Designing a minibinder against a Chryseobacterium group plasmid stabilization protein

Target, the plasmid stabilization protein: MKIEVTERFRDKVKRQMQYIALDKPLAAKKLNQLIFRKIKNISNYPKINRKSIFFEDENIRDLIVKGYLIVYEILSDEDKIVVFGFYKWEEKL

Starting binder, 94 residues: GLRRVRRRLLRRIARRQRAFRRRFAGAPRRSRRRLFRSVDRSIGRVLRWFVRVASQRDSEEEIEEEAEVAEDIAVDVLDFLGRQHLRDAARAAQ

Predicted complex (target, then binder):
């Protein structure tokens, strides 16, 4: 199953990594690598992550990586996954 | 505090929803109603999430940060559901 990443998602991640890199360039590089490694792994088990809290659609999933929410859609008919959402995400309990 | 920021967030999202509704006003009635219901439900989830997390903040600055995240999500909801609708319309050749 192919992974597609939207331009908006790519731009958001780039801006956030550039911001982190002002003080911690190695941490930014490691975080960027982690984000895209986790995204690549989605194709192995597309439905392993929880259903989106914002959409009523079983094919939209939430992946949490190091305080960020990543949202993607599973398009089974097209044999692909589209990663589109990137948000700063803080758990408050 | 929270009431002021929430009111401003609601106004900004409502403006975006009105523009969205105008953009899709020409869609077939049944699919348009389905699209708008999906938008309303997802925006509702975003706003409920915002109220929950913002109520746990101590400062207006932190509340504004959560509102920025909420509006960012709402923009993506509108964009995604609009694109999904267009894909579904293109496939409705039966």
């Amino acid at each position: 199953m192919k992974i597609e990443v939207t331009e908006r998602f790519r731009d958001k991640v780039k801006r956030q990594m550039q911001y982190i890199a002002l003080d911690k360039p190695l941490a930014a590089k490691k975080l960027n690598q982690l984000i895209f490694r986790k995204i690549k792994n989605i194709s192995n088990y597309p439905k392993i992550n929880r259903k989106s809290i914002f959409f009523e659609d079983e094919n939209i999933r939430d992946l949490i990586v190091k305080g960020y929410l990543i949202v993607y859609e599973i398009l089974s008919d097209e044999d692909k996954i589209v990663v589109f959402g990137f948000y700063k995400w803080e758990e408050k309990l | 505090g929270l009431r002021r920021v929430r009111r401003r967030l609601l106004r900004r999202i409502a403006r975006r929803q009105r523009a969205f509704r105008r953009r899709f006003a020409g869609a077939p009635r049944r699919s348009r109603r389905r699209l708008f219901r999906s938008v309303d439900r997802s925006i509702g989830r975003v706003l409920r999430w915002f109220v929950r997390v913002a109520s746990q903040r101590d400062s207006e600055e932190e509340i504004e940060e959560e509102a920025e995240v909420a509006e960012d999500i709402a923009v993506d909801v509108l964009d995604f559901l609009g694109r999904q609708h267009l894909r579904d319309a293109a496939r409705a050749a039966q």

The site combines aromatic side chains with charged ones. The binder's second helix lies against target loop residues I53, F54, E56 and W89. Its third helix meets target F54 and F55, the strands bearing E73, F84 and Y87, and the positive pair R8 and K12. All structures and effects on binding here are computational predictions, not laboratory measurements. Each step mutates the best design so far, and its mutations are kept only if it ranks better.

1. E to D at position 66 leaves the ranking about the same. Shortening this third-helix side chain moves its negative charge away from target E90, but relieving that possible repulsion brings no evident benefit.

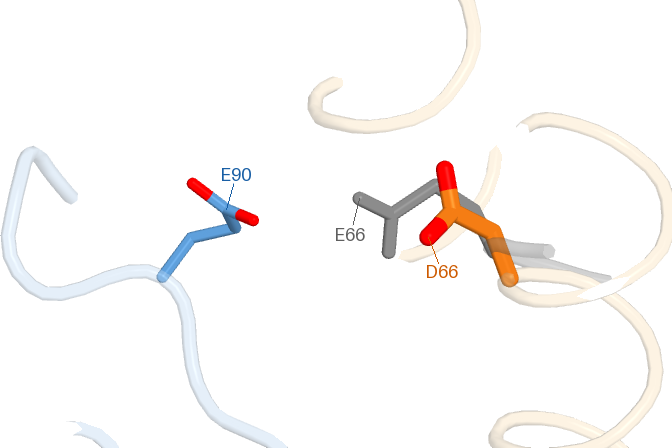
E to D at position 66 near target E90, with the old side chain gray, the new one orange and the target blue. Throughout, dashed lines are the polar contacts of just the one model drawn; the discussion ignores those that don't recur across predictions.

2. A to S at position 27 has little effect on predicted affinity. Neither side chain at this loop position makes a lasting contact with the target. Elsewhere, binder D76 loses its packing against target R8 and Y87, at no apparent cost.

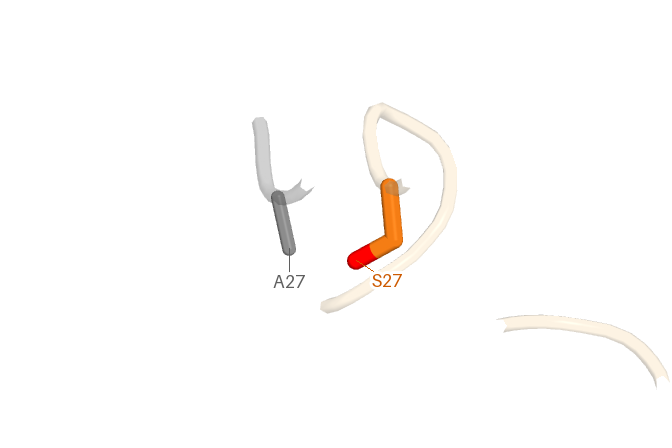
A to S at position 27, with no target residue near enough to draw.

3. With R to A at position 45 and I to A at position 73, the design ranks worse. In the second helix, R45 gives up a hydrogen bond to the target's I53 backbone and a salt bridge with its E56. In the third, A73 still touches target F54 and Y87, but offers less hydrophobic surface. Either change could be responsible.

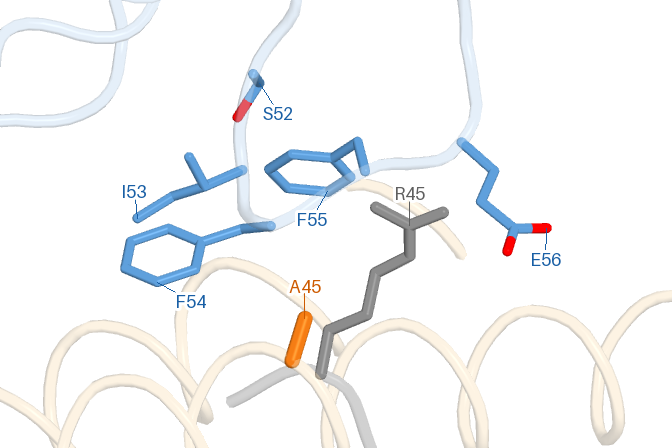
R to A at position 45, with target residues S52 through E56.

4. F to Y at position 80 and R to Y at position 91 together rank about the same. Both sit in the third helix. Y80 gains a hydrogen bond to target E73 but loses contact with target F55, I60 and F84, while position 91 loses its salt bridge to target E78. Gains and losses may offset each other.

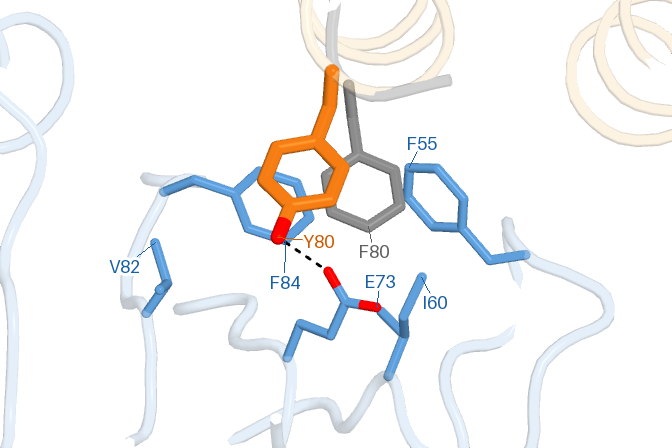
F to Y at position 80, among target F55, I60, E73 and F84.

5. Predicted affinity holds steady with Q to N at position 84. The shorter amide, on the third helix, no longer hydrogen-bonds to target E73, which suggests that this bond is dispensable.

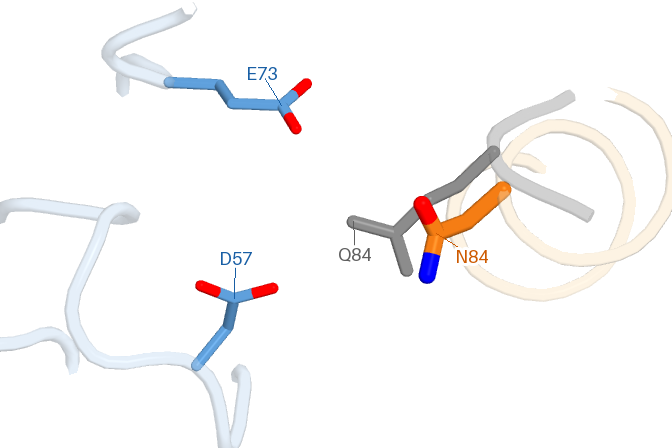
Q to N at position 84, near target D57 and E73.

6. Q to Y at position 56 makes no real difference to the ranking. This second-helix glutamine only grazes target K92 and L93, and the larger tyrosine finds no stable partner.

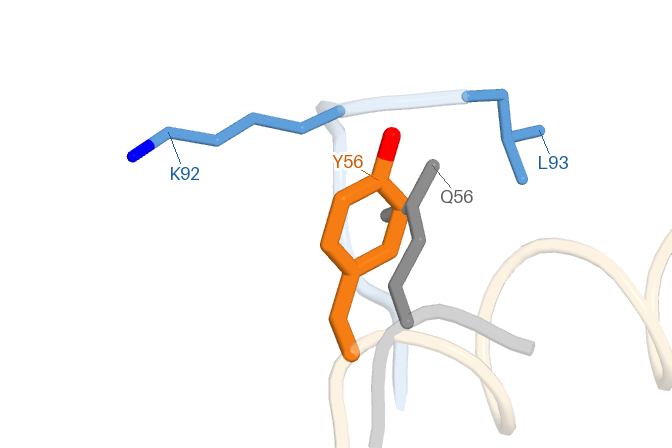
Q to Y at position 56, near target K92 and L93.

7. On changing V to Y at position 69, predicted affinity decreases sharply. The third-helix valine just brushes target Y87 and K88. Tyrosine rests against that lysine, while binder D72 loses its packing with target Y87. The bulky ring may disturb the local fit, so an added contact need not be a gain.

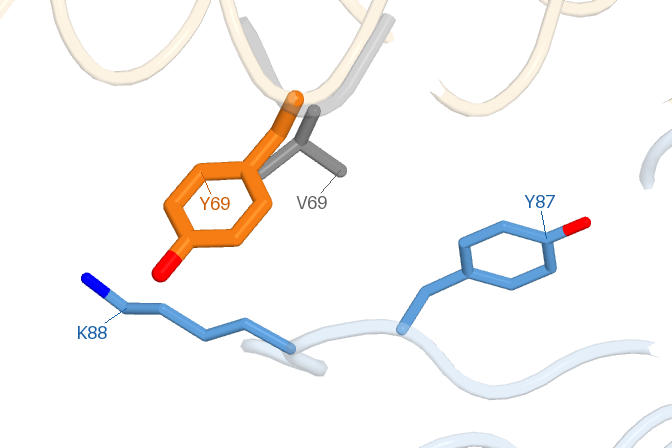
V to Y at position 69, beside target Y87 and K88.

8. R to Q at position 41, paired with W to H at position 49, ranks better, and both second-helix mutations are carried forward. Q41 keeps only a faint contact with target E56, where arginine forms a salt bridge. H49 lies against target F54 and W89, as tryptophan does. These contacts do not explain the gain, and neither mutation can take sole credit.

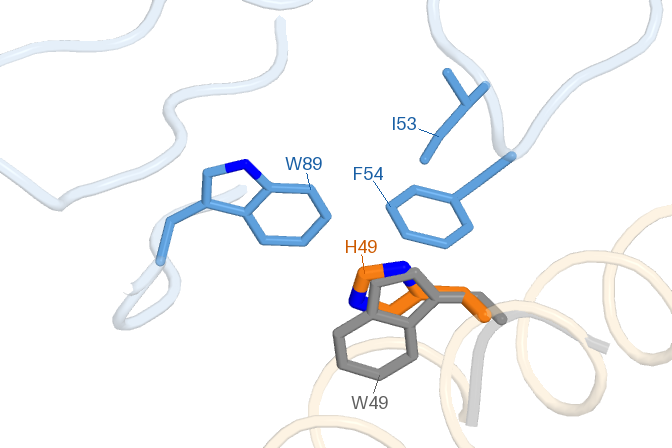
W to H at position 49, with target I53, F54 and W89.

9. D to L at position 76 ranks far worse. This third-helix aspartate forms salt bridges with target R8 and K12 and a hydrogen bond to target Y87. Leucine instead offers only packing, against target F84, G85 and Y87, and binder D72 also loses its bridges to the positive pair. Hydrophobic contact seems a poor substitute for this charged network.

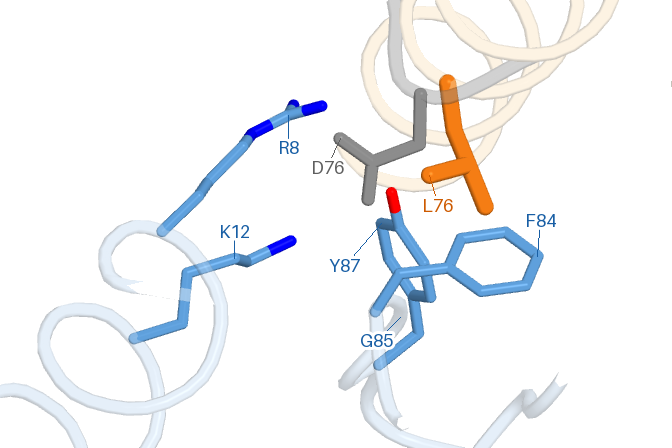
D to L at position 76, with target R8, K12, F84, G85 and Y87.

10. When R to H at position 45 joins V to I at position 46, predicted affinity decreases. H45 trades the backbone hydrogen bond to target I53 for packing, and the salt bridge with target E56 for a hydrogen bond. I46 still meets target F54, but binder L81 loses contact with target F55. The larger isoleucine might shift the fit, though this step cannot separate the two mutations.

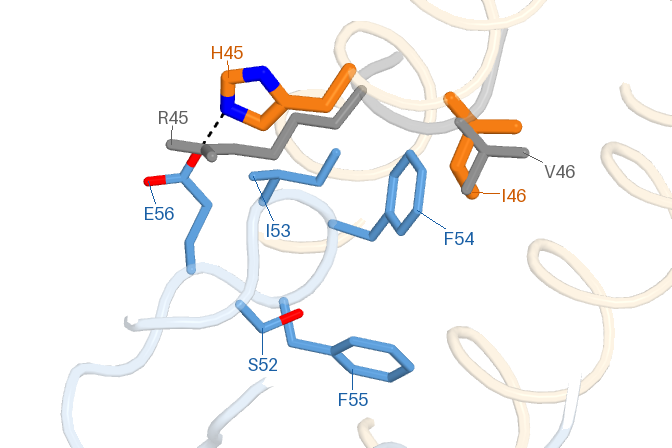
R to H at position 45 and V to I at position 46, with target S52 through E56.

11. R to L at position 6 ranks level with the best design so far. Charged or hydrophobic, this first-helix position does not consistently touch the target.

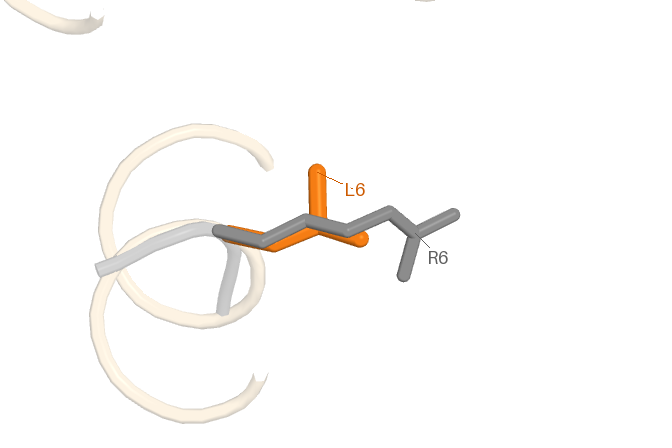
R to L at position 6, with no target residue within drawing range.

12. After R to L at position 3, predicted affinity is essentially unchanged. This residue also lies in the first helix, and neither version engages the target.

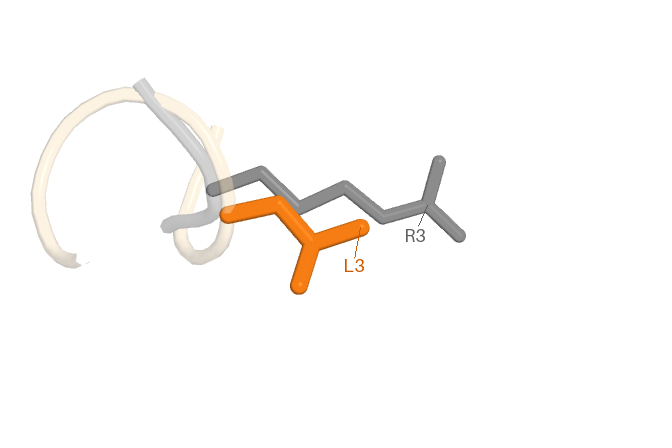
R to L at position 3, with no target residue close enough to show.

13. With F to V at position 80, predicted affinity increases, and the mutation is kept. Phenylalanine touches target F55, I60, E73 and F84, whereas valine retains just the aromatic partners. New packing appears along the third helix: binder V75 against target R8, binder D76 against target F84 in place of Y87, and binder R87 against target L75. The smaller side chain plausibly lets the helix settle more snugly.

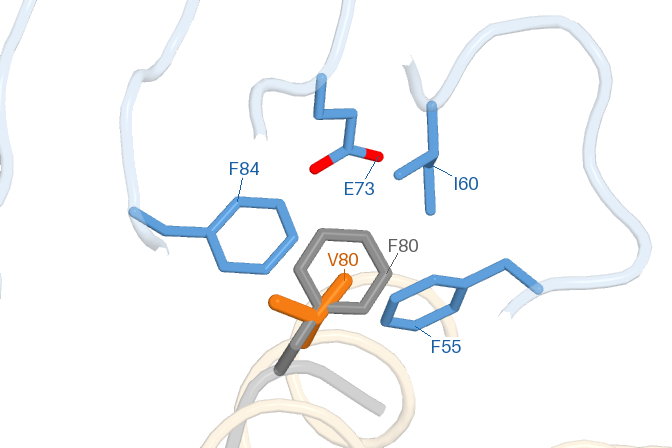
F to V at position 80, among target F55, I60, E73 and F84.

14. H to W at position 49 plus R to E at position 52 ranks about the same. The restored tryptophan keeps the contacts with target F54 and W89, while position 52, a helical turn away, loses contact with target L93. This hints that histidine is not the main source of the gain in step 8.

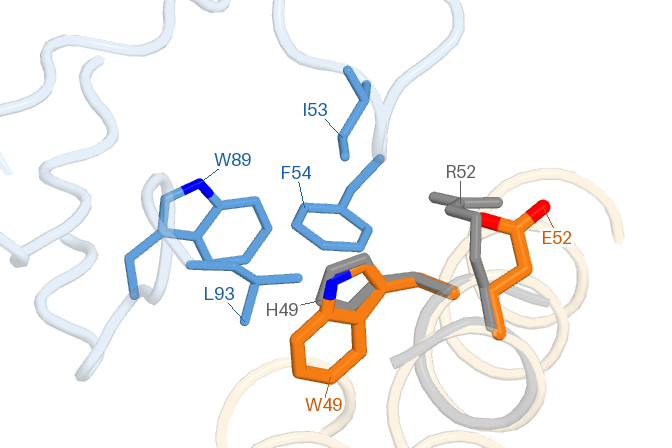
H to W at position 49 and R to E at position 52, with target I53, F54, W89 and L93.

15. Combining A to S at position 27 with H to R at position 49 hardly moves predicted affinity. The loop serine stays clear of the target, and arginine lies against target F54 and W89 as histidine does. Its long chain and flat tip can apparently stand in for a ring.

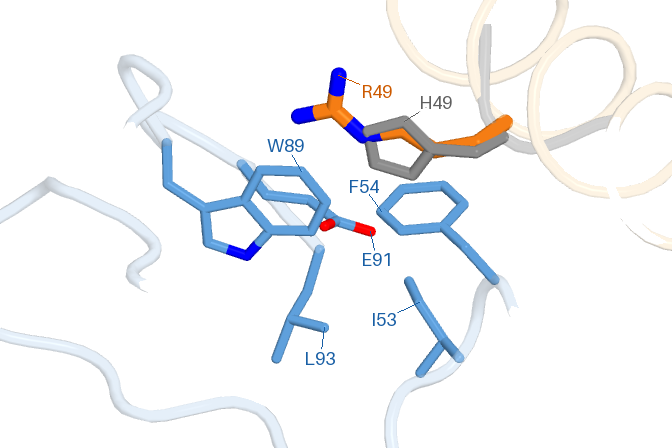
H to R at position 49, with target residues including I53, F54 and W89.

16. The ranking stays about the same for R to L at position 45. Leucine keeps contact with target F54 but gives up the bonds to target I53 and E56, so those appear optional. This shifts suspicion in steps 3 and 10 toward binder positions 73 and 46, although leucine may simply pack better than alanine or histidine.

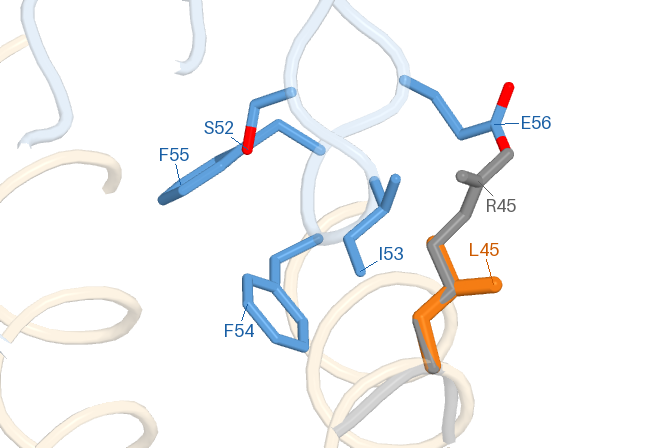
R to L at position 45, with target S52 through E56.

17. R to A at position 52 with I to R at position 73 ranks worse. A52 scarcely reaches target L93. R73 still meets target F54 and Y87, but binder V69 replaces binder D72 in packing against that tyrosine. Since position 52 tolerates change in step 14, the likelier cause is a charge placed among aromatic rings at position 73, though no step isolates it.

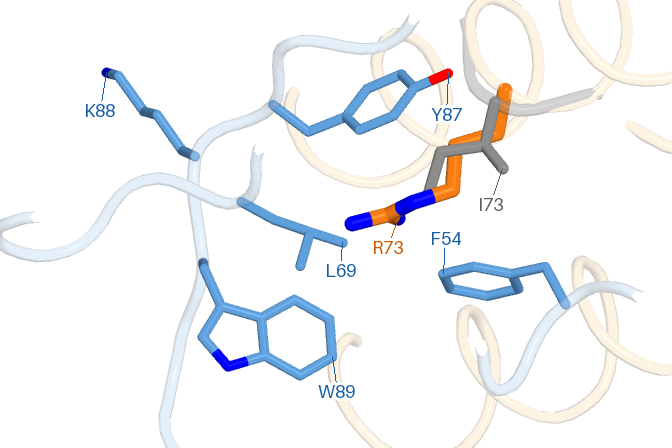
I to R at position 73, with target F54, L69, Y87, K88 and W89.

The best design overall carries R to Q at position 41, W to H at position 49 and F to V at position 80. It ranks far better than the start, and its interface is predicted with confidence.

Final binder: GLRRVRRRLLRRIARRQRAFRRRFAGAPRRSRRRLFRSVDQSIGRVLRHFVRVASQRDSEEEIEEEAEVAEDIAVDVLDVLGRQHLRDAARAAQ

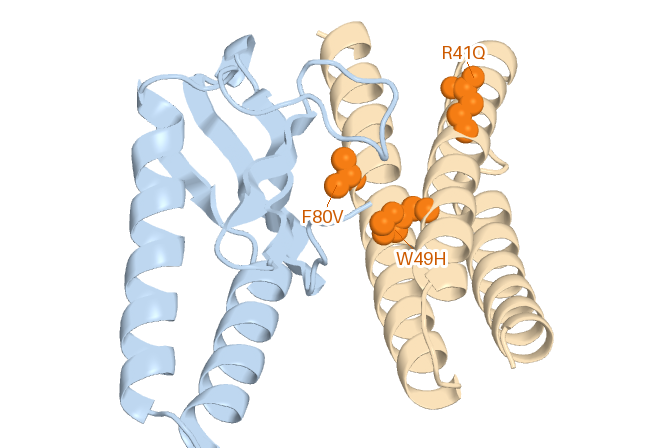
The final complex, with the target pale blue, the binder pale orange and the side chains that differ from the start as orange spheres.

The predictions favor a binder that answers target R8 and K12 with acidic side chains, aspartate at position 76 above all, accompanied by D72. They also favor compact hydrophobic residues over the target's F54, F55, F84 and Y87: valine at binder position 80, and probably V46 and I73. Binder positions 45 and 49 keep contact with target F54 but allow variety, with arginine or leucine at 45 and histidine, tryptophan or arginine at 49. Glutamine at 41 accompanies a gain, while the changes tried in the first helix, the loop and the outer polar contacts matter little. The things to avoid are a hydrophobic replacement at 76, a bulky ring at 69 and, less certainly, a very small or charged residue at 73.